The target is an HxlR family transcriptional regulator from Pseudomonadota.

Target sequence: MTAGQKCPVETTVDVTGGKWKPMIIYRLLDGPRRFGELRRLVGDPSQRSLTMQLRELEADGIVDREVFAEVPPRVEYSLTPFGQTLAPVLIAMRDWGIAFQKRRSQSEACLR

Starting binder sequence: GLAELRALADILANGSPDEIDDAFAYVYLTYFGGPDLDVDKAARRLSDQYGVSDAAARDFMRYFAEVFGRDADAEASRRLADLTRRLLASA

Computed backbone of the complex, before any changes:
């Protein structure tokens, strides 16, 4: 790694990591969602936490917020085209998680 | 227009939990420019957008900033609905 430059893996973690961002991105892979639905799907973060995470993802060019001119306004969140390129990353994270959960269950069953 | 404020008041008074969540997020993300809850700036944006009084807009945004992030309950939502009706009355 060159001096003064961040490892690309670290960059990915900074953009997509933490308690909520991976789940937000994962739940948006299938298409746009409204705030309330997204909040439930990611495990009920506080309103403040979710709005802050969405703002950060928007600032990083991963998520778009679209306001439709209706009465009342309808707001949807979706992945940008660049954000959509994270799909294989999130799928790999899920697949690894499945293998780890299976490994843990087999270990626990052995002890029981 | 003012129909949006009427719809907001109705959602805040009578909406489902998801609809109220959507409304809170909409207000926050539309009118607050950063993690700091700058009431004065948010109120100015609201009054400019709808032609409501500065005082009514400030009252709404002051209370919104007070309750937002505390996982506001039904009482907070009803009070915001009342403040939204005051916005409408000031137009």
């Amino acid at each position: 790694m060159t001096a003064g430059q961040k490892c690309p893996v670290e960059t990915t973690v900074d953009v997509t990591g933490g308690k909520w961002k991976p789940m937000i991105i994962y739940r948006l892979l299938d298409g746009p969602r409204r705030f309330g639905e997204l909040r439930r799907l990611v495990g009920d973060p506080s309103q403040r936490s979710l709005t802050m995470q969405l703002r950060e993802l928007e600032a990083d060019g991963i998520v778009d917020r679209e306001v439709f001119a209706e009465v009342p306004p309808r707001v949807e969140y979706s992945l940008t085209p660049f954000g959509q390129t994270l799909a294989p990353v999130l799928i790999a994270m899920r697949d690894w998680g499945i293998a780890f959960q299976k490994r843990r269950s087999q270990s626990e069953a052995c002890l029981r | 227009g003012l129909a949006e404020l009427r719809a907001l008041a109705d959602i805040l008074a009578n909406g489902s939990p998801d609809e109220i969540d959507d409304a809170f997020a909409y207000v926050y993300l539309t009118y607050f420019g950063g993690p700091d809850l700058d009431v004065d700036k948010a109120a100015r944006r609201l009054s400019d957008q709808y032609g409501v009084s500065d005082a009514a807009a400030r009252d709404f945004m002051r209370y919104f900033a007070e309750v937002f992030g505390r996982d506001a309950d039904a009482e907070a939502s009803r009070r915001l609905a009342d403040l939204t009706r005051r916005l409408l009355a000031s137009a």

All structures here are computed, so every effect on binding is a prediction and not a measurement.

## Variant 1: A25E

A25, on the binder's second helix, rests against target F35. Replacing it with glutamate increases predicted affinity. The longer side chain keeps that contact and hydrogen bonds to target T51 and Y77. Reaching these hydroxyls probably outweighs the contacts lost nearby with target R55. This variant becomes the parent, the best design so far and the one on which further substitutions are made.

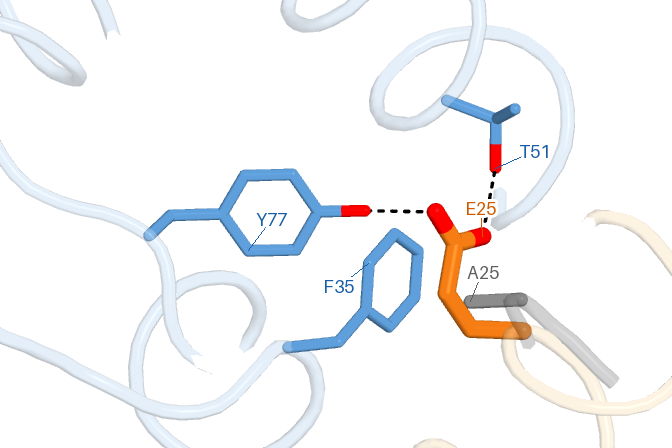
A25E beside target F35, T51 and Y77, with the old side chain in gray, the new one in orange and target residues in blue. Throughout, dashed lines are the polar contacts of just the one model drawn; the discussion ignores those that don't recur across predictions.

## Variant 2: D18S, E25A, L29I

In the parent, D18 forms a salt bridge with target R40, E25 bonds to target T51 and Y77, and L29 lies against target R65 and V75. Changed to serine, alanine and isoleucine, respectively, they give a variant predicted to bind worse. I29 keeps the leucine's partners, but S18 offers R40 only a hydrogen bond, and A25 cannot reach the hydroxyls. The polar losses are the likely cause, though their shares cannot be separated.

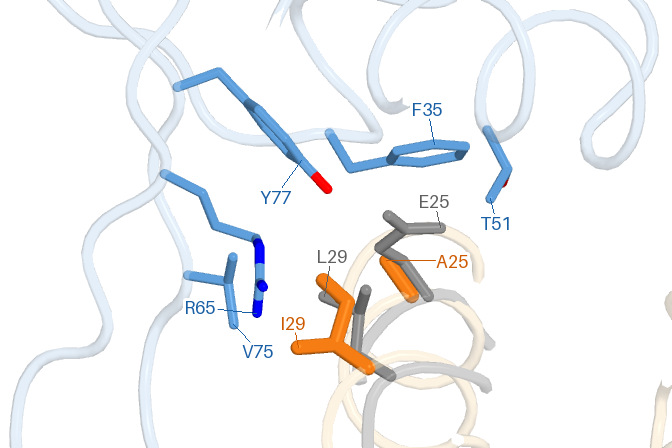
L29I and E25A with target F35, T51, R65, V75 and Y77.

## Variant 3: D21S

Binder D21 touches target F35 and G36 and pairs with the charge of R39. Serine in its place comes out ahead in the prediction. S21 gives up the salt bridge but hydrogen bonds to R39, stays against F35 and adds a side-chain bond to target Q47. A small hydroxyl seems to suit this spot better than a carboxylate, even next to an arginine. D21S is carried forward.

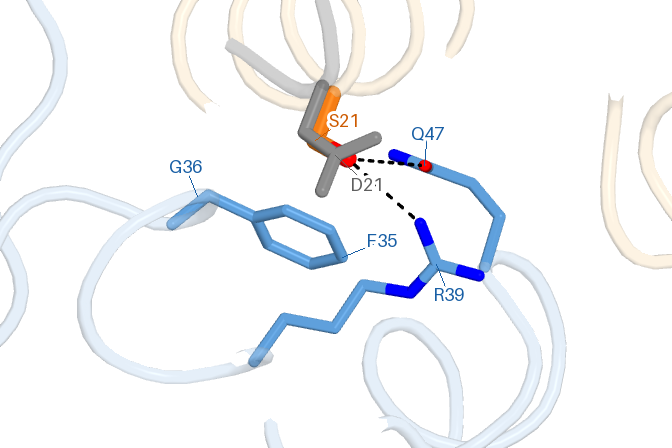
D21S among target F35, G36, R39 and Q47.

## Variant 4: F68K

F68, on the binder's fourth helix, lays its ring against target Q47, R48 and T51. Lysine here is predicted to destabilize the complex severely. K68 still touches Q47 and hydrogen bonds to T51, but the packing against R48 is gone. Polar as these target residues are, their aliphatic portions probably make a surface that a broad ring covers better than a flexible, charged chain.

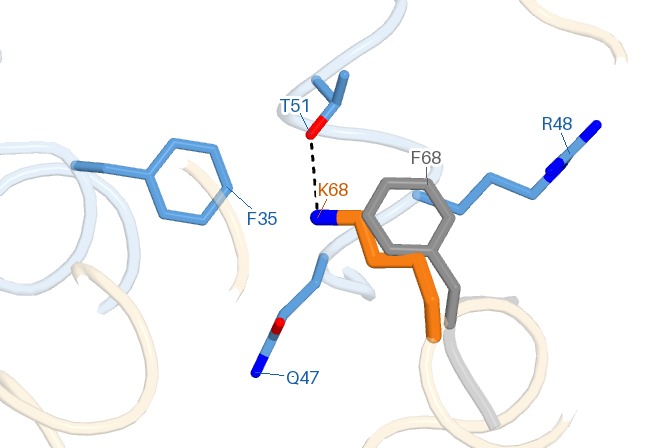
F68K with target Q47, R48, T51 and nearby F35.

## Variant 5: G33R

G33 sits in a binder loop and only grazes target R55. With arginine there, predicted affinity is essentially unchanged. The new side chain finds no lasting partner on the target and presumably faces solvent. The parent keeps its glycine.

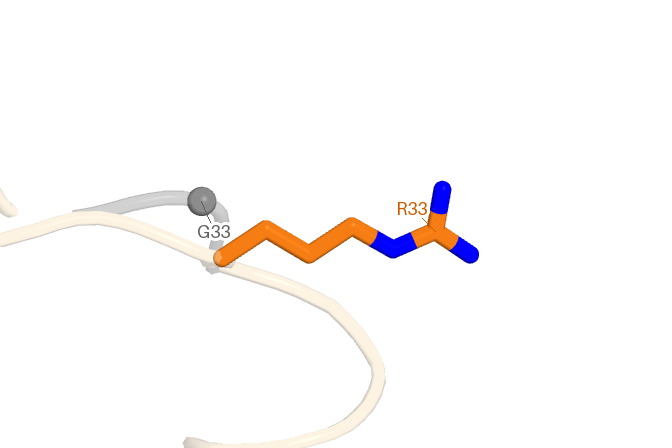
G33R in its binder loop, with no target residue near enough to be drawn.

## Variant 6: D22E, Y26H, F68W

Binder D22 forms a salt bridge with target R34 and hydrogen bonds to the backbone of F35 and G36. Binder Y26 leans on target P73, while F68 covers target Q47, R48 and T51. Substituting glutamate, histidine and tryptophan puts the variant behind in the prediction. H26 and W68 retain their partners, and E22 keeps the salt bridge but loses the F35 backbone bond. Binder E25 also loses its bond to T51. The longer acid may disturb this polar network, but no single substitution can be blamed.

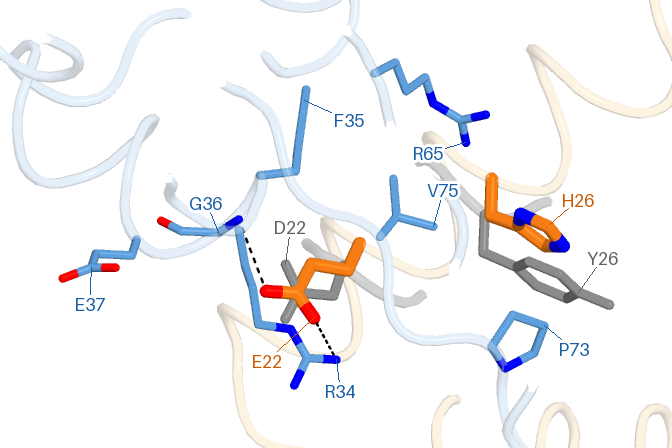
D22E and Y26H near target R34, F35, G36, P73 and V75.

## Variant 7: D71F

D71, in a binder loop, makes a salt bridge with target R39. When it becomes phenylalanine, predicted affinity decreases sharply. The ring lies against R39 but cannot balance its charge. That may matter particularly in this parent, where serine has already replaced the other acid that paired with R39.

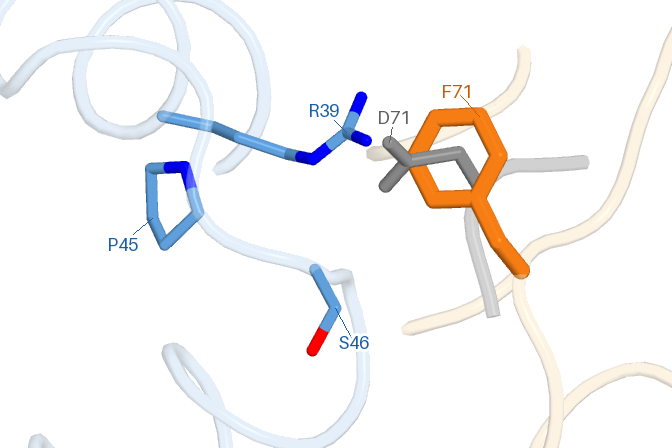
D71F beside target R39, P45 and S46.

## Variant 8: Y26N

The ring of Y26, on the binder's second helix, contacts target P73. An asparagine at this position is predicted to bind about equally well. N26 hydrogen bonds to the backbone of P73, which plausibly makes up for the lost packing. Tyrosine stays in the parent.

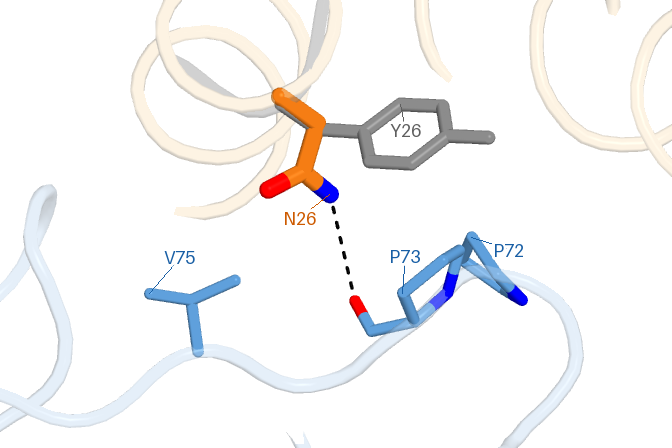
Y26N with target P72, P73 and V75.

## Variant 9: E4I

E4, on the binder's first helix, makes only glancing contact with target V71. Isoleucine here is predicted to stabilize the complex. I4 settles against target P72 and P73, whose nonpolar rings offer little to a carboxylate and probably favor a hydrocarbon neighbor. The substitution joins the parent.

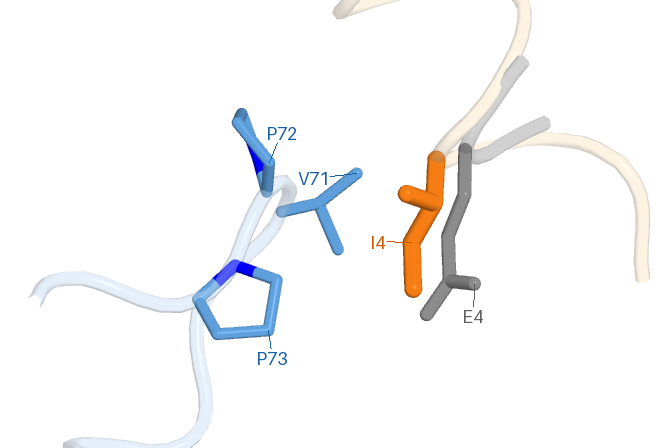
E4I beside the target loop residues V71, P72 and P73.

## Variant 10: F68A

Alanine removes the ring that binder F68 presses against target Q47, R48 and T51. The variant comes out far behind in the prediction. All that remains at this position is a main-chain hydrogen bond with R48, and binder S21 loses its side-chain bond to Q47. Since alanine brings no charge, the missing ring is the simplest explanation for both this result and that of lysine.

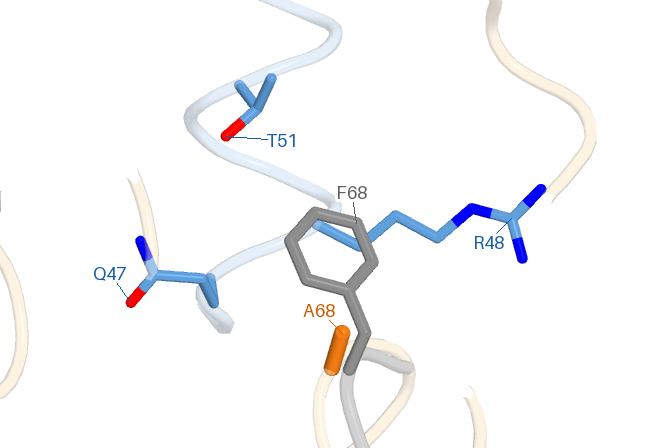
F68A opposite target Q47, R48 and T51.

## Variant 11: I4L

Binder I4 touches target P72 and P73. Its isomer leucine is predicted to bind worse. L4 reaches P73 but no longer P72. As the side chains match in size and are similarly hydrophobic, the position of the branch probably decides how well each fits the loop.

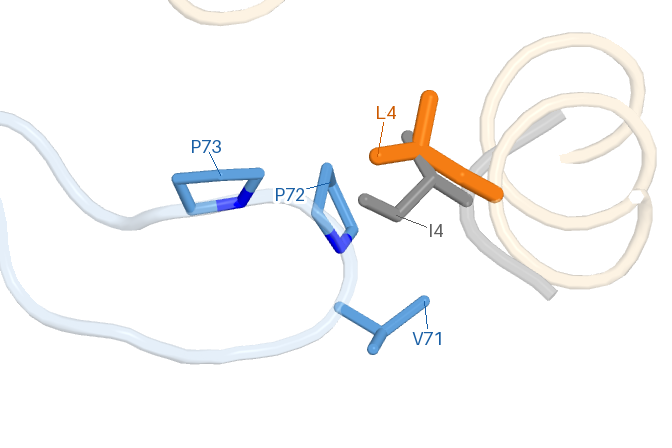
I4L with target V71, P72 and P73.

## Variant 12: L12F, F24M, L29V

Binder L12 has no persistent contact with the target, F24 rests on target Q47, and L29 meets target R65 and V75. With phenylalanine, methionine and valine at these respective positions, predicted affinity increases. The local contacts do not explain why: F12 stays off the target, M24 hardly reaches Q47, and V29 keeps only R65.

The first helix does engage differently. Binder I4, A7 and L8 gain contacts with target A69, P72 and P73, respectively, while A7 leaves target V71 and I11 leaves P72. The helix may sit better as a result, but the credit belongs to the set, and all three substitutions pass to the parent.

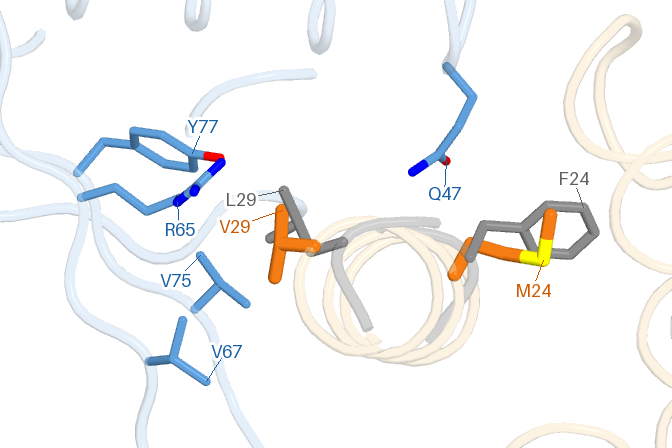
L29V and F24M with target Q47, R65, V67, V75 and Y77.

## Variant 13: D22L

Leucine replaces binder D22, whose carboxylate joins target R34 to the backbone of F35 and G36. This is predicted to destabilize the complex greatly. L22 finds nonpolar contacts with target F35, R74 and V75, but the salt bridge and backbone bonds vanish. New packing is apparently poor compensation for leaving backbone amides without an acceptor.

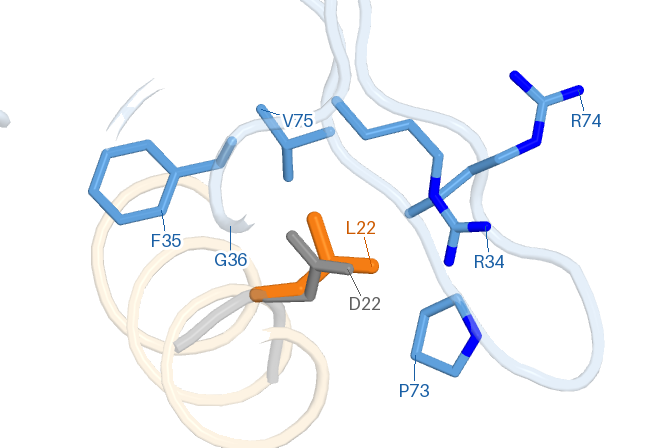
D22L amid target R34, F35, G36, R74 and V75.

## Variant 14: S21T

Binder S21 sits against target F35 and hydrogen bonds to R39 and Q47. Threonine, larger by just a methyl group, comes out behind in the prediction. T21 keeps the R39 bond and now touches target G36, but its side chain does not bond to Q47. Binder D22 also loses its hold on the F35 backbone, suggesting that the methyl crowds a closely fitted site.

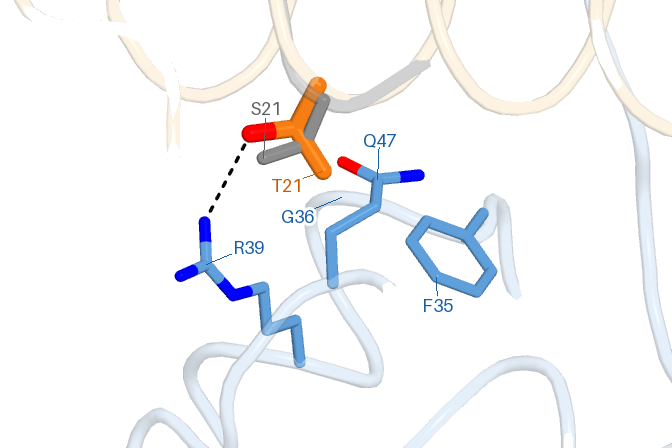
S21T beside target F35, G36, R39 and Q47.

## Variant 15: E25I

In the current parent, E25 lies among target F35, T51, V75 and Y77, bonding to the threonine and tyrosine hydroxyls. Predicted affinity decreases with isoleucine. I25 keeps only F35 and V75, while binder S21 loses its bonds to target Q47 and binder D22 its salt bridge to target R34. This partly hydrophobic pocket seems to favor a side chain with a polar tip.

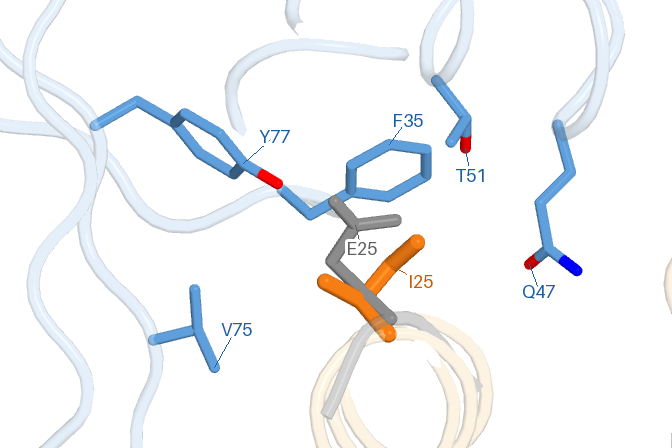
E25I among target F35, Q47, T51, V75 and Y77.

## Variant 16: D22Y

Here tyrosine takes the place of binder D22, the partner of target R34 and of the F35 and G36 backbone. The variant is predicted to bind far worse. Y22 touches the same residues but makes none of the aspartate's polar bonds. Taken with leucine, this argues that the position depends on a well-placed carboxylate and that filling the space is not enough.

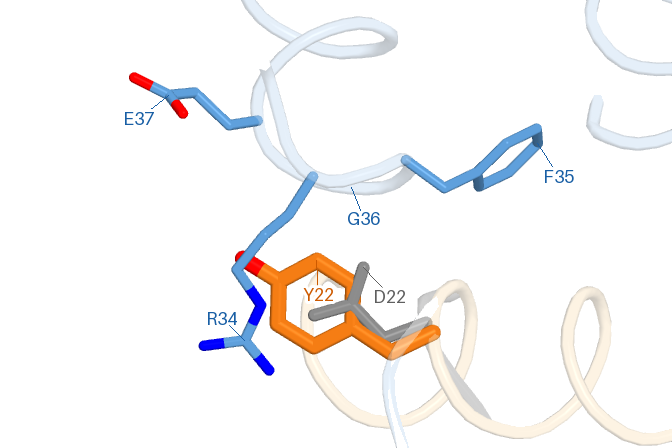
D22Y next to target R34, F35, G36 and E37.

## Variant 17: D71L

Besides pairing with target R39, binder D71 now touches target S46 and hydrogen bonds to the Q47 backbone. Leucine at this position is predicted to destabilize the complex. L71 merely brushes R39 and loses the other contacts. As with phenylalanine, the likely cost is removing an acid from beside an arginine.

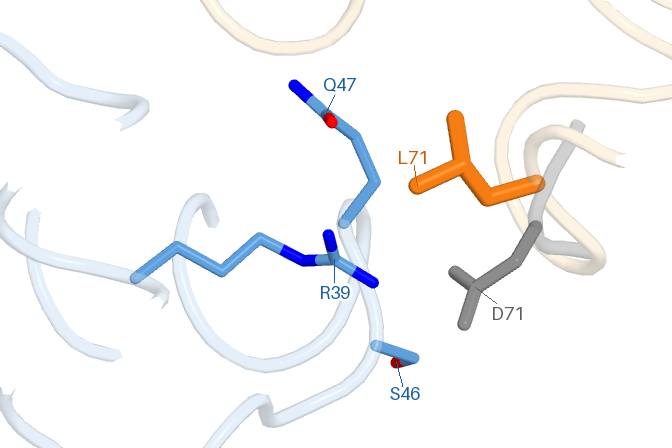
D71L with target R39, S46 and Q47.

## Variant 18: L8Y, E25G, G34A

Binder L8 contacts target P73, E25 fills the pocket lined by target F35, T51, V75 and Y77, and binder G34 skims target R55. Changing them to tyrosine, glycine and alanine leaves the variant far behind in the prediction. Y8 adds contact with target P72 and A34 changes little, but G25 vacates the pocket. Glycine may also weaken the helix, which makes E25G the main suspect, although it is not tested alone.

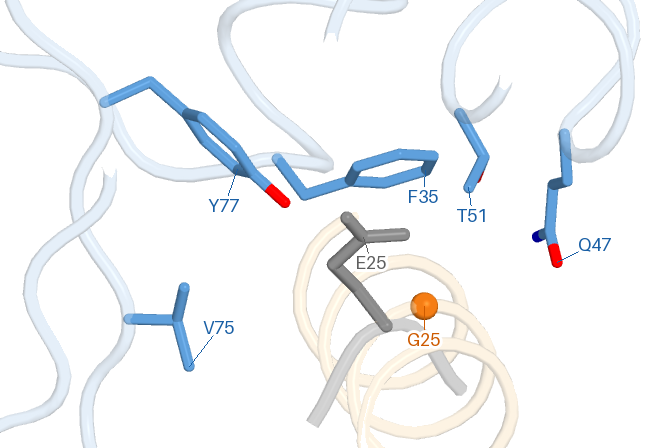
E25G with target F35, Q47, T51, V75 and Y77.

## The final design and what the target favors

Variant 12 is the best overall and is predicted to bind far better than the starting design. It carries E4I, L12F, D21S, F24M, A25E and L29V.

Final binder sequence: GLAILRALADIFANGSPDEISDAMEYVYVTYFGGPDLDVDKAARRLSDQYGVSDAAARDFMRYFAEVFGRDADAEASRRLADLTRRLLASA

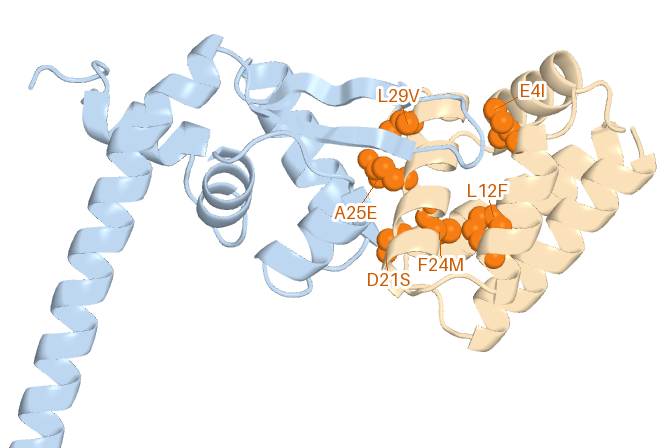
The final complex, with the target in pale blue, the binder in pale orange and side chains that differ from the start as orange spheres.

The predictions favor a binder whose second helix presents precisely placed polar groups. Aspartate at 22 engages target R34 and the backbone of F35 and G36, glutamate at 25 reaches target T51 and Y77, and a small serine at 21 links target R39 and Q47. From a binder loop, aspartate at 71 answers the charge of R39. Binder D18 pairs with target R40, though its own contribution is not isolated.

Around this polar center, the models prefer an aromatic ring at binder position 68, over target Q47, R48 and T51, and isoleucine at position 4, against the target loop around P73. Binder positions 26 and 33 tolerate the single substitutions tried, while F12, M24 and V29 are supported only as a group.

The changes to avoid, by these predictions, are replacing the binder's acids at 22, 25 or 71 with nonpolar or aromatic residues and removing the ring at 68. Even conservative substitutions need care, since threonine at 21 and leucine at 4 each lower predicted affinity.